# Refining a minibinder against 5-formyltetrahydrofolate cyclo-ligase

A phenylalanine on a strand near the target's C-terminus lies where a helix and a strand of the binder both reach it. The target is 5-formyltetrahydrofolate cyclo-ligase from Lachnospiraceae, and the binder has 63 residues. All structures and outcomes here come from computation, not from an assay.

Target sequence: METKQQIRKRRLICREEMDETAVRQISAQIGNRLWEYFDRGRTVRKVGVYGYYPHRKEVDLTILYQNLLQANVPLAFPRVSGETMEFFRVRSMEEDFEEGAFHIMEPRRSCSRADFYDAVCLIPGSVFDRKGNRYGYGRGYYDRYLSLHPKLYRMGIAYEEQTEDEILPERCDVSMHALATEKGILFFGT

Starting binder: MFFFEILEAVASRAARQFRERFPDDADTELLVYDIDFEDDGSFILRISTRDGKRRAEVRVTLE

Predicted complex (target, then binder):
């Protein structure tokens, strides 16, 4: 049986090997589907979004983010400081980000900290399974943040190639409520 | 009720109805590939089995 580290490495290698055109096409497919749900759903209930800036061929939701901003949906992105992660509200994908360590884009220091009451967190990772489990990248930032914010709706975002039938969660790993891939949304409470 | 809690409840009810309608697929993983929000407050979910061999629309009202 593969270890957590072996599965994570294998799936990250698979993602890095994906063709750039496929990454863009699949990312647009996922983002447009999510936008349709947000666009239609905001007539029912207003909701905020905690996004992630795509890094190293993560699903690129930039089209979704642009649509959310144009619709005045509250949108925030994470910034890491030491052992902690906090979210900061952005109003422009072009002007409200700056490059941090390892070419990771972060909200500028001028952005206000976000604390949205009703929000979905769009969560990247290395591996997801079909039972709601997630492996991150090894630093635990999302797991720690989400454990402190249990009311956030936790939506994993991945390519189908990043899925396993089942992985073994560790005690500190936080599970997802749903997983969105190019094939659709898998709701884990169903 | 928060918006995504509504979607989760809708999906759970839709999955139950799908499995009742198609008992041979009761243990099959289900994917929601489309959701329509109706003007009367109901939802139409388009659901597929994992292998894609069964697809159906399910109407859900939370009341």
């Amino acid at each position: 049986m593969e270890t957590k580290q072996q599965i994570r490495k294998r799936r990250l290698i698979c993602r890095e090997e994906m063709d750039e055109t496929a990454v863009r096409q699949i990312s647009a497919q996922i983002g447009n589907r999510l936008w349709e749900y947000f666009d239609r759903g905001r007539t029912v209930r207003k909701v905020g979004v905690y996004g992630y800036y795509p890094h190293r061929k993560e699903v690129d939701l930039t089209i979704l983010y642009q649509n959310l901003l144009q619709a005045n949906v509250p949108l925030a992105f994470p910034r890491v400081s030491g052992e902690t992660m906090e979210f900061f509200r952005v109003r422009s994908m072009e002007e409200d980000f700056e490059e941090g360590a390892f070419h990771i884009m972060e909200p500028r220091r001028s952005c206000s900290r976000a604390d949205f009451y009703d929000a979905v967190c769009l969560i990247p990772g290395s591996v997801f399974d079909r039972k709601g489990n997630r492996y991150g990248y090894g630093r635990g930032y999302y797991d720690r943040y989400l454990s402190l914010h249990p009311k956030l709706y936790r939506m994993g975002i991945a390519y189908e190639e990043q899925t396993e039938d089942e992985i073994l969660p560790e005690r500190c790993d936080v599970s997802m409520h749903a997983l969105a891939t190019e094939k659709g949304i898998l709701f884990f409470g169903t | 009720m928060f918006f995504f809690e509504i979607l989760e409840a809708v999906a759970s009810r839709a999955a139950r109805q799908f499995r009742e309608r198609f008992p041979d697929d009761a243990d099959t993983e289900l994917l929601v590939y489309d959701i329509d929000f109706e003007d009367d407050g109901s939802f139409i979910l388009r659901i597929s089995t994992r292998d894609g061999k069964r697809r159906a629309e399910v109407r859900v009202t939370l009341e």

That phenylalanine is target F187, touched by binder A11 and V32. Nearby, the backbone of binder V32 pairs with that of target I185. Each round changes the best design so far, called the baseline.

## Round 1: A11S

In the prediction, A11S appears to compromise binding. The binder's helical A11 rests against target F187, but with serine no reliable pose emerges. A hydroxyl probably suits this aromatic surface less well than a plain methyl. Alanine stays.

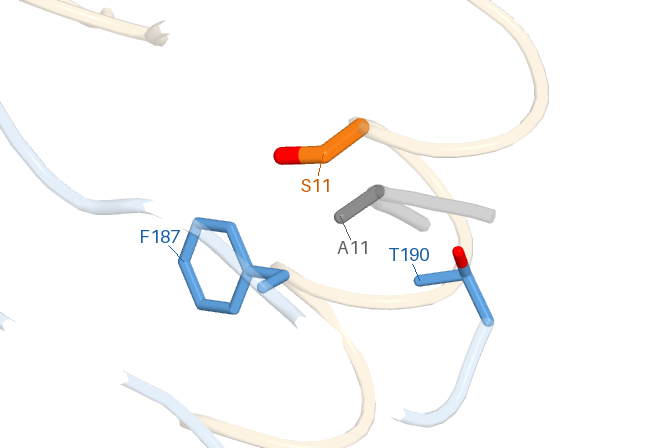
A11S near target F187 and T190, with the old side chain gray, the new one orange and target residues blue. Each close-up shows one of several predicted models, with close polar atoms joined by dashes; only those that persist from model to model count as bonds in the text.

## Round 2: E29P

With E29P, the binder is predicted to hold the target more firmly. Its loop residue E29 contacts target L186 and forms a salt bridge with R130, whereas proline only leans on R130. Binder F2 gains target V47 and Y153, though some other contacts go. A stiffer loop may be worth more than an exposed charge pair. E29P joins the baseline.

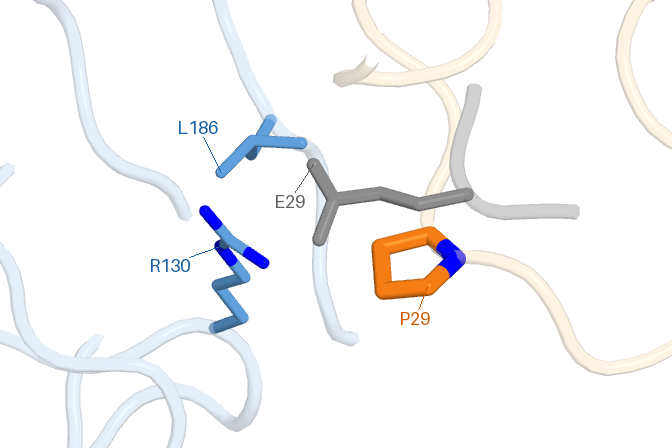
E29P beside target R130 and L186.

## Round 3: P29E and E38A

The P29E/E38A variant is modelled to bind less tightly than the baseline. Glutamate 29 recovers its salt bridge with target R130, while binder F2 loses target V47 and Y153. Binder position 38, on a strand, has no lasting contact either way. Given round 2, losing proline is the likelier cause. Neither change is kept.

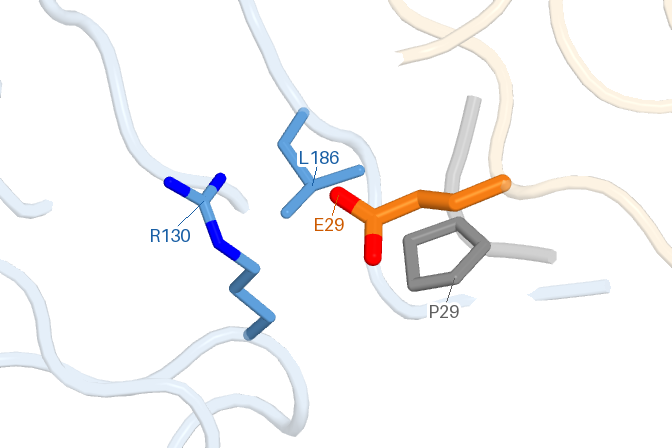
P29E beside target R130 and L186.

## Round 4: A11T and I35L

If A11T and I35L go ahead, the baseline is expected to remain the better binder. The pose shifts: threonine 11 only grazes target F187, and the binder's strand residue 35 leaves target Y37 for F187. Either change could be responsible, and both are dropped.

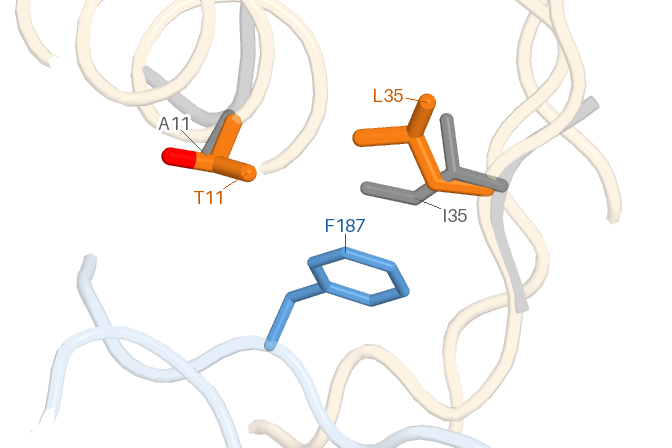
I35L and A11T near target F187, with the old binder laid onto the new pose.

## Round 5: E8L

Computationally, E8L appears to compromise binding severely. The binder's helical E8 only brushes target Y153, H177, G189 and T190, yet leucine leaves no dependable pose. Such faint contacts do not explain so large a loss, though the spot may prefer a polar group. The change is discarded.

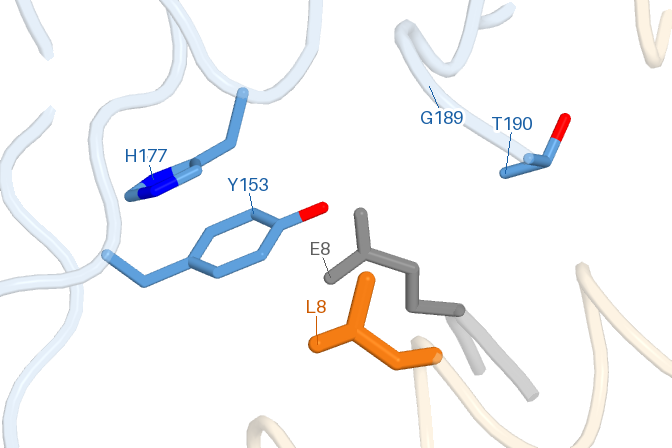
E8L among target Y153, H177, G189 and T190.

## Round 6: L31Y

With L31Y, the modelled binder holds the target far more firmly. Leucine, on the binder's first strand, lies along target K183 through L186. Tyrosine keeps most of that contact and adds a hydrogen bond to target E160. Binder Y33 and R50 also gain backbone hydrogen bonds, to target R33 and K183 respectively. A ring tipped with a hydroxyl plausibly serves both the flat surface and the acid beside it. L31Y is carried forward.

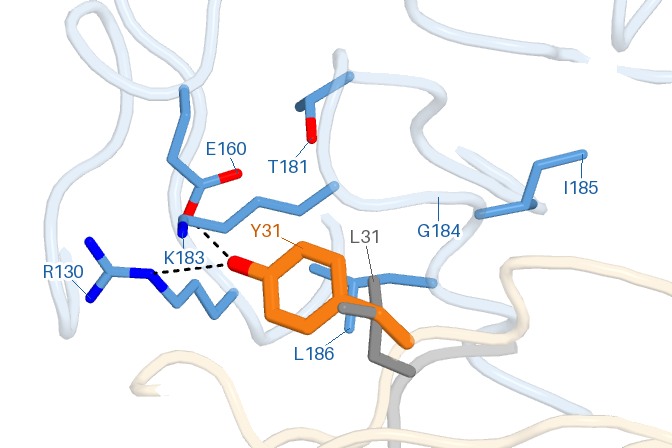
L31Y with target R130, E160, T181 and K183 through L186.

## Round 7: I35L

The I35L complex is predicted to be less tight than the baseline's. Both side chains touch target Y37, but distant binder F2 loses target V47, V120 and Y153. Isoleucine's branching favors strands and may keep the binder better seated. It stays.

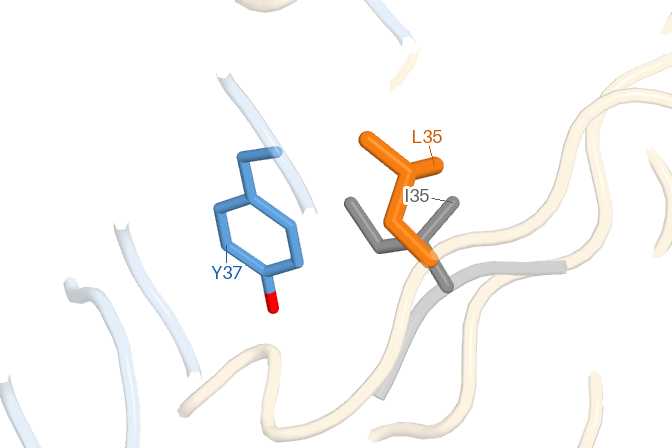
I35L against target Y37.

## Round 8: F2N and E8T

If F2N and E8T go ahead, the baseline is expected to be outperformed. In the binder's opening loop, F2 contacts target V47, A119, V120 and Y153, while asparagine keeps only V47. Position 8 trades contact with target F187 and a hydrogen bond to the G189 backbone for a hydrogen bond to Y153. A short polar side chain may fit there well, but neither change is isolated. Both enter the baseline.

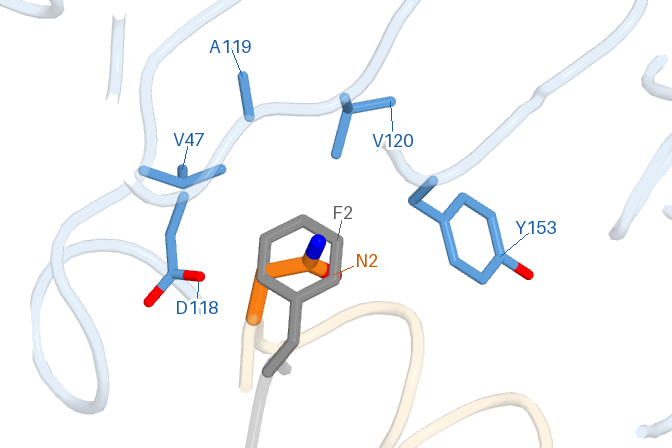
F2N with target V47, D118, A119, V120 and Y153.

## Round 9: E5Q

E5Q appears to be neutral for predicted binding. Either side chain lies against target Y153 from the binder's helix, suggesting that this contact needs no charge. E5 is retained.

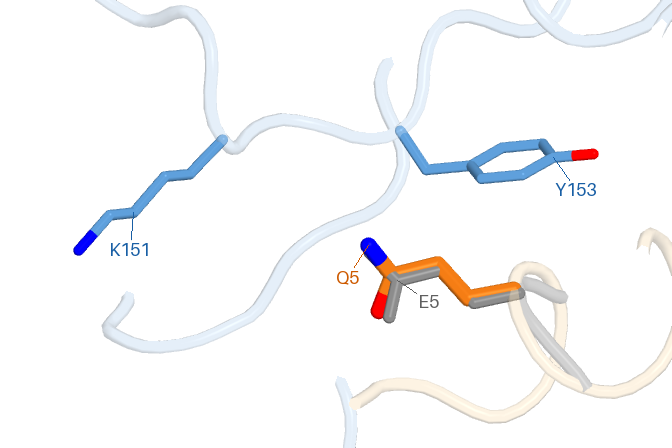
E5Q near target K151 and Y153.

## Round 10: F3I and R13K

With F3I and R13K, the binder is computed to hold the target about as firmly. At the start of its helix, position 3 keeps target G41 and exchanges V44 for Y37, seemingly an even trade. Binder position 13 makes no persistent contact. The baseline stands.

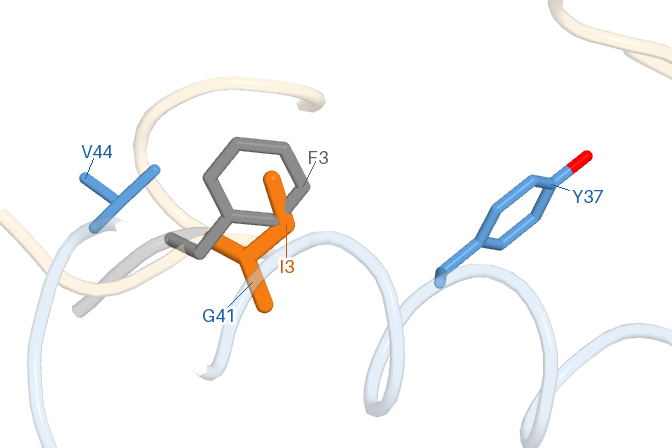
F3I near target Y37, G41 and V44.

## Round 11: R50P

The R50P variant is modelled to bind about as tightly as the baseline. The binder's loop arginine forms a salt bridge with target E160 but also approaches the positive R130. Proline loses both and keeps the backbone hydrogen bond to target K183. The attraction and repulsion may roughly cancel. R50 remains.

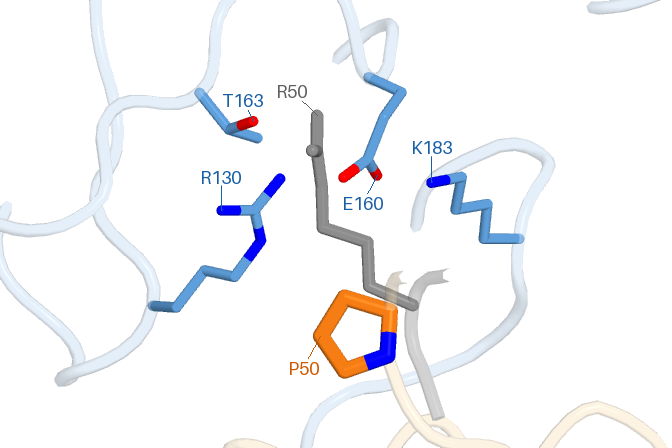
R50P with target R130, E160, T163 and K183.

## Round 12: F3I

If F3I goes ahead alone, the baseline is expected to be matched. Isoleucine keeps target G41 and loses V44, while binder F4 gains target L34. An aromatic ring seems optional at position 3, but with nothing gained, F3 stays.

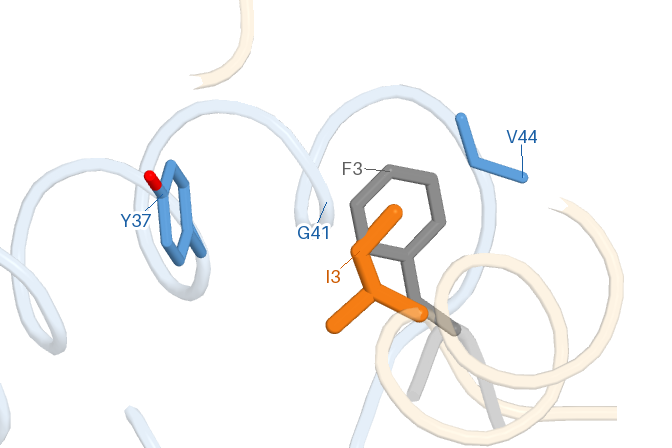
F3I beside target Y37, G41 and V44.

## Round 13: E63N

In the model, E63N appears to be neutral. The binder's C-terminal residue has no regular target contact in either form, which fits that result. The change is not kept.

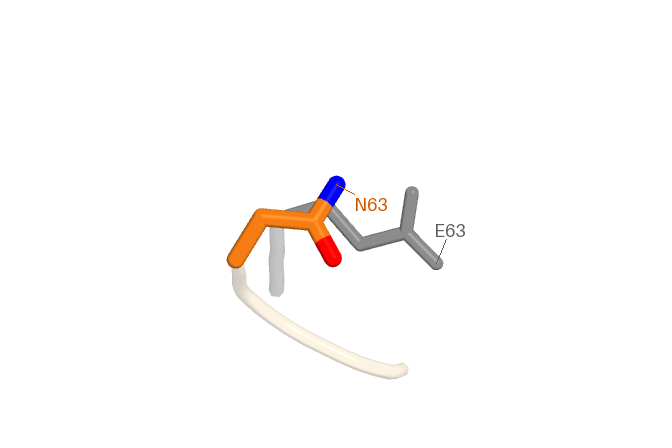
E63N, with no target residue close enough to draw.

## Round 14: R21E

With R21E, the binder is predicted to grip the target much as before. This helical position makes no sustained contact, probably why reversing its charge matters little. The baseline is unchanged.

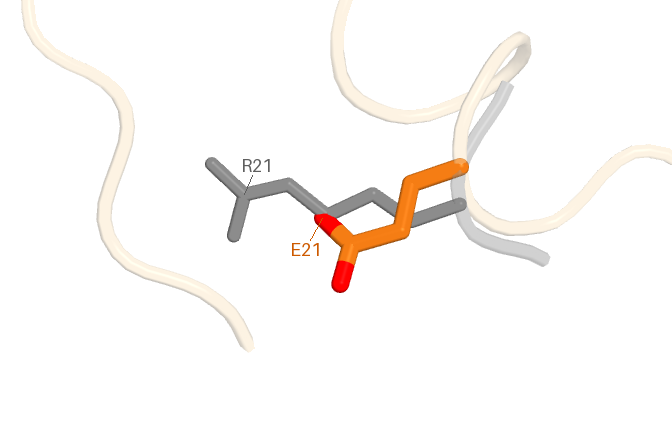
R21E, with no target residue near enough to show.

## Round 15: T8F and V32N

The T8F/V32N complex is computed to be looser than the baseline's. Phenylalanine 8 gives up the hydrogen bond to target Y153 and rests on G189 and T190. Asparagine 32 preserves the strand pairing and adds a hydrogen bond to the target's I185 backbone, but puts a polar amide against F187. Either change could do the harm, and both are dropped.

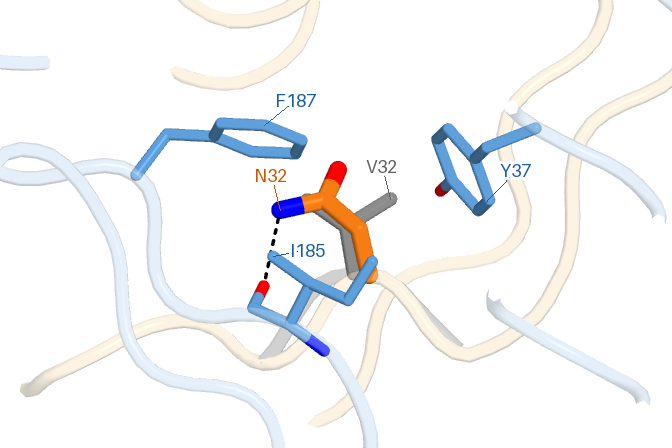
V32N with target Y37, I185 and F187.

## Round 16: F3I and F43K

If F3I and F43K go ahead, the baseline is predicted to be by far the better binder. Position 3 moves from target G41 and V44 to T43, and binder M1 and I35 lose backbone hydrogen bonds. Binder position 43, on the second strand, has no stable target contact. Since F3I alone is neutral, suspicion falls on F43K or the combination: lysine may disturb the binder's own core. Neither is kept.

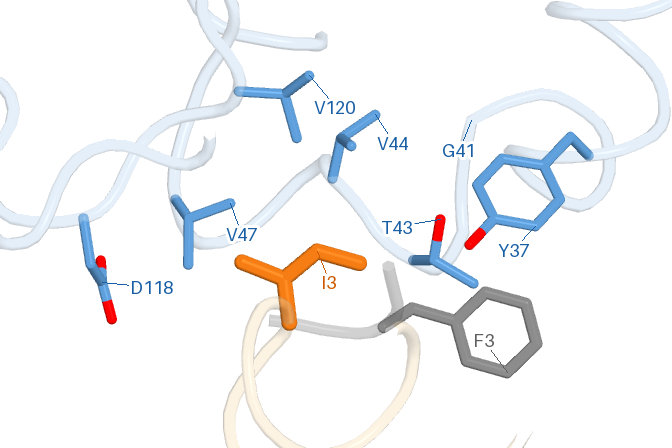
F3I with target Y37, G41, T43, V44, V47, D118 and V120.

## Round 17: Y31W

By prediction, Y31W appears to weaken binding. Tryptophan still covers target K183, G184 and L186 and reaches R130, but loses the hydrogen bond to E160. Like leucine, it lacks tyrosine's hydroxyl, which suggests that this bond matters more than bulk. Y31 stays.

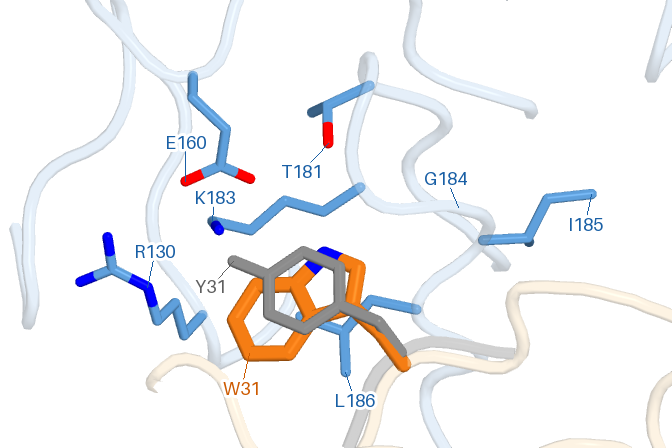
Y31W with target R130, E160, T181 and K183 through L186.

## Round 18: F3I and A26K

With F3I and A26K, the modelled binder holds the target about as firmly. Isoleucine again keeps target G41 and loses V44, and the binder's loop position 26 forms no lasting contact. Neither change is adopted.

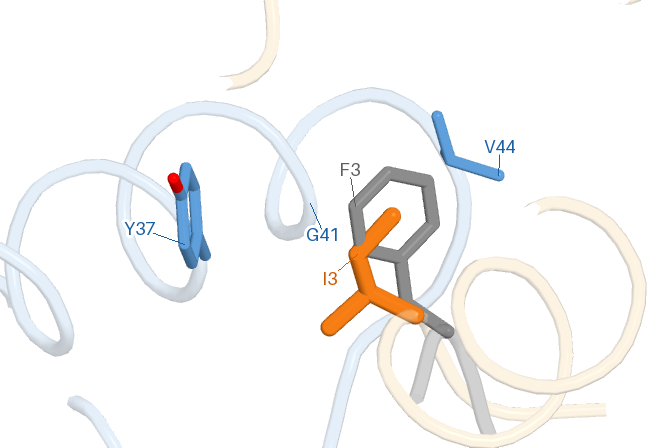
F3I close to target Y37, G41 and V44.

## The resulting design

The best design is the baseline from round 8, carrying F2N, E8T, E29P and L31Y. It is predicted to bind far better than the starting design, with a confidently modelled interface.

Final binder: MNFFEILTAVASRAARQFRERFPDDADTPLYVYDIDFEDDGSFILRISTRDGKRRAEVRVTLE

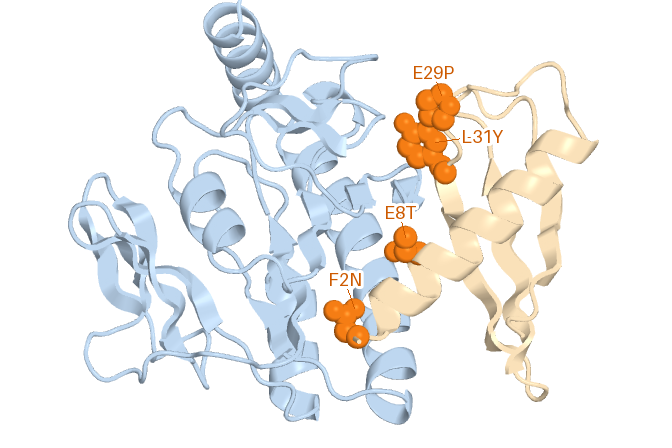
The whole final complex, with the target pale blue, the binder pale orange and side chains that differ from the start as orange spheres.

## What this target wants

Along the binder's first strand, the predictions favor tyrosine at 31, covering target K183, G184 and L186 while hydrogen bonding to E160. Proline at 29 does better than a salt bridge to target R130, and isoleucine at 35 does better than leucine against target Y37. Binder V32 pairs with target I185 and touches F187, though it is never varied alone.

On the binder's helix, the predictions favor a small nonpolar alanine at 11 against target F187. Position 8 seems to suit a polar residue, such as threonine bonding to target Y153 (introduced together with asparagine at 2). Binder F4 fills a hydrophobic patch of target Y37, F38, V120, Y153 and M155, but is untested. Position 3 accepts phenylalanine or isoleucine, and binder positions 5, 13, 21, 26, 50 and 63 tolerate the changes tried.

The predictions argue against serine and perhaps threonine at binder position 11, large hydrophobic residues at 8, losing the hydroxyl at 31 and, probably, a charge in place of binder F43.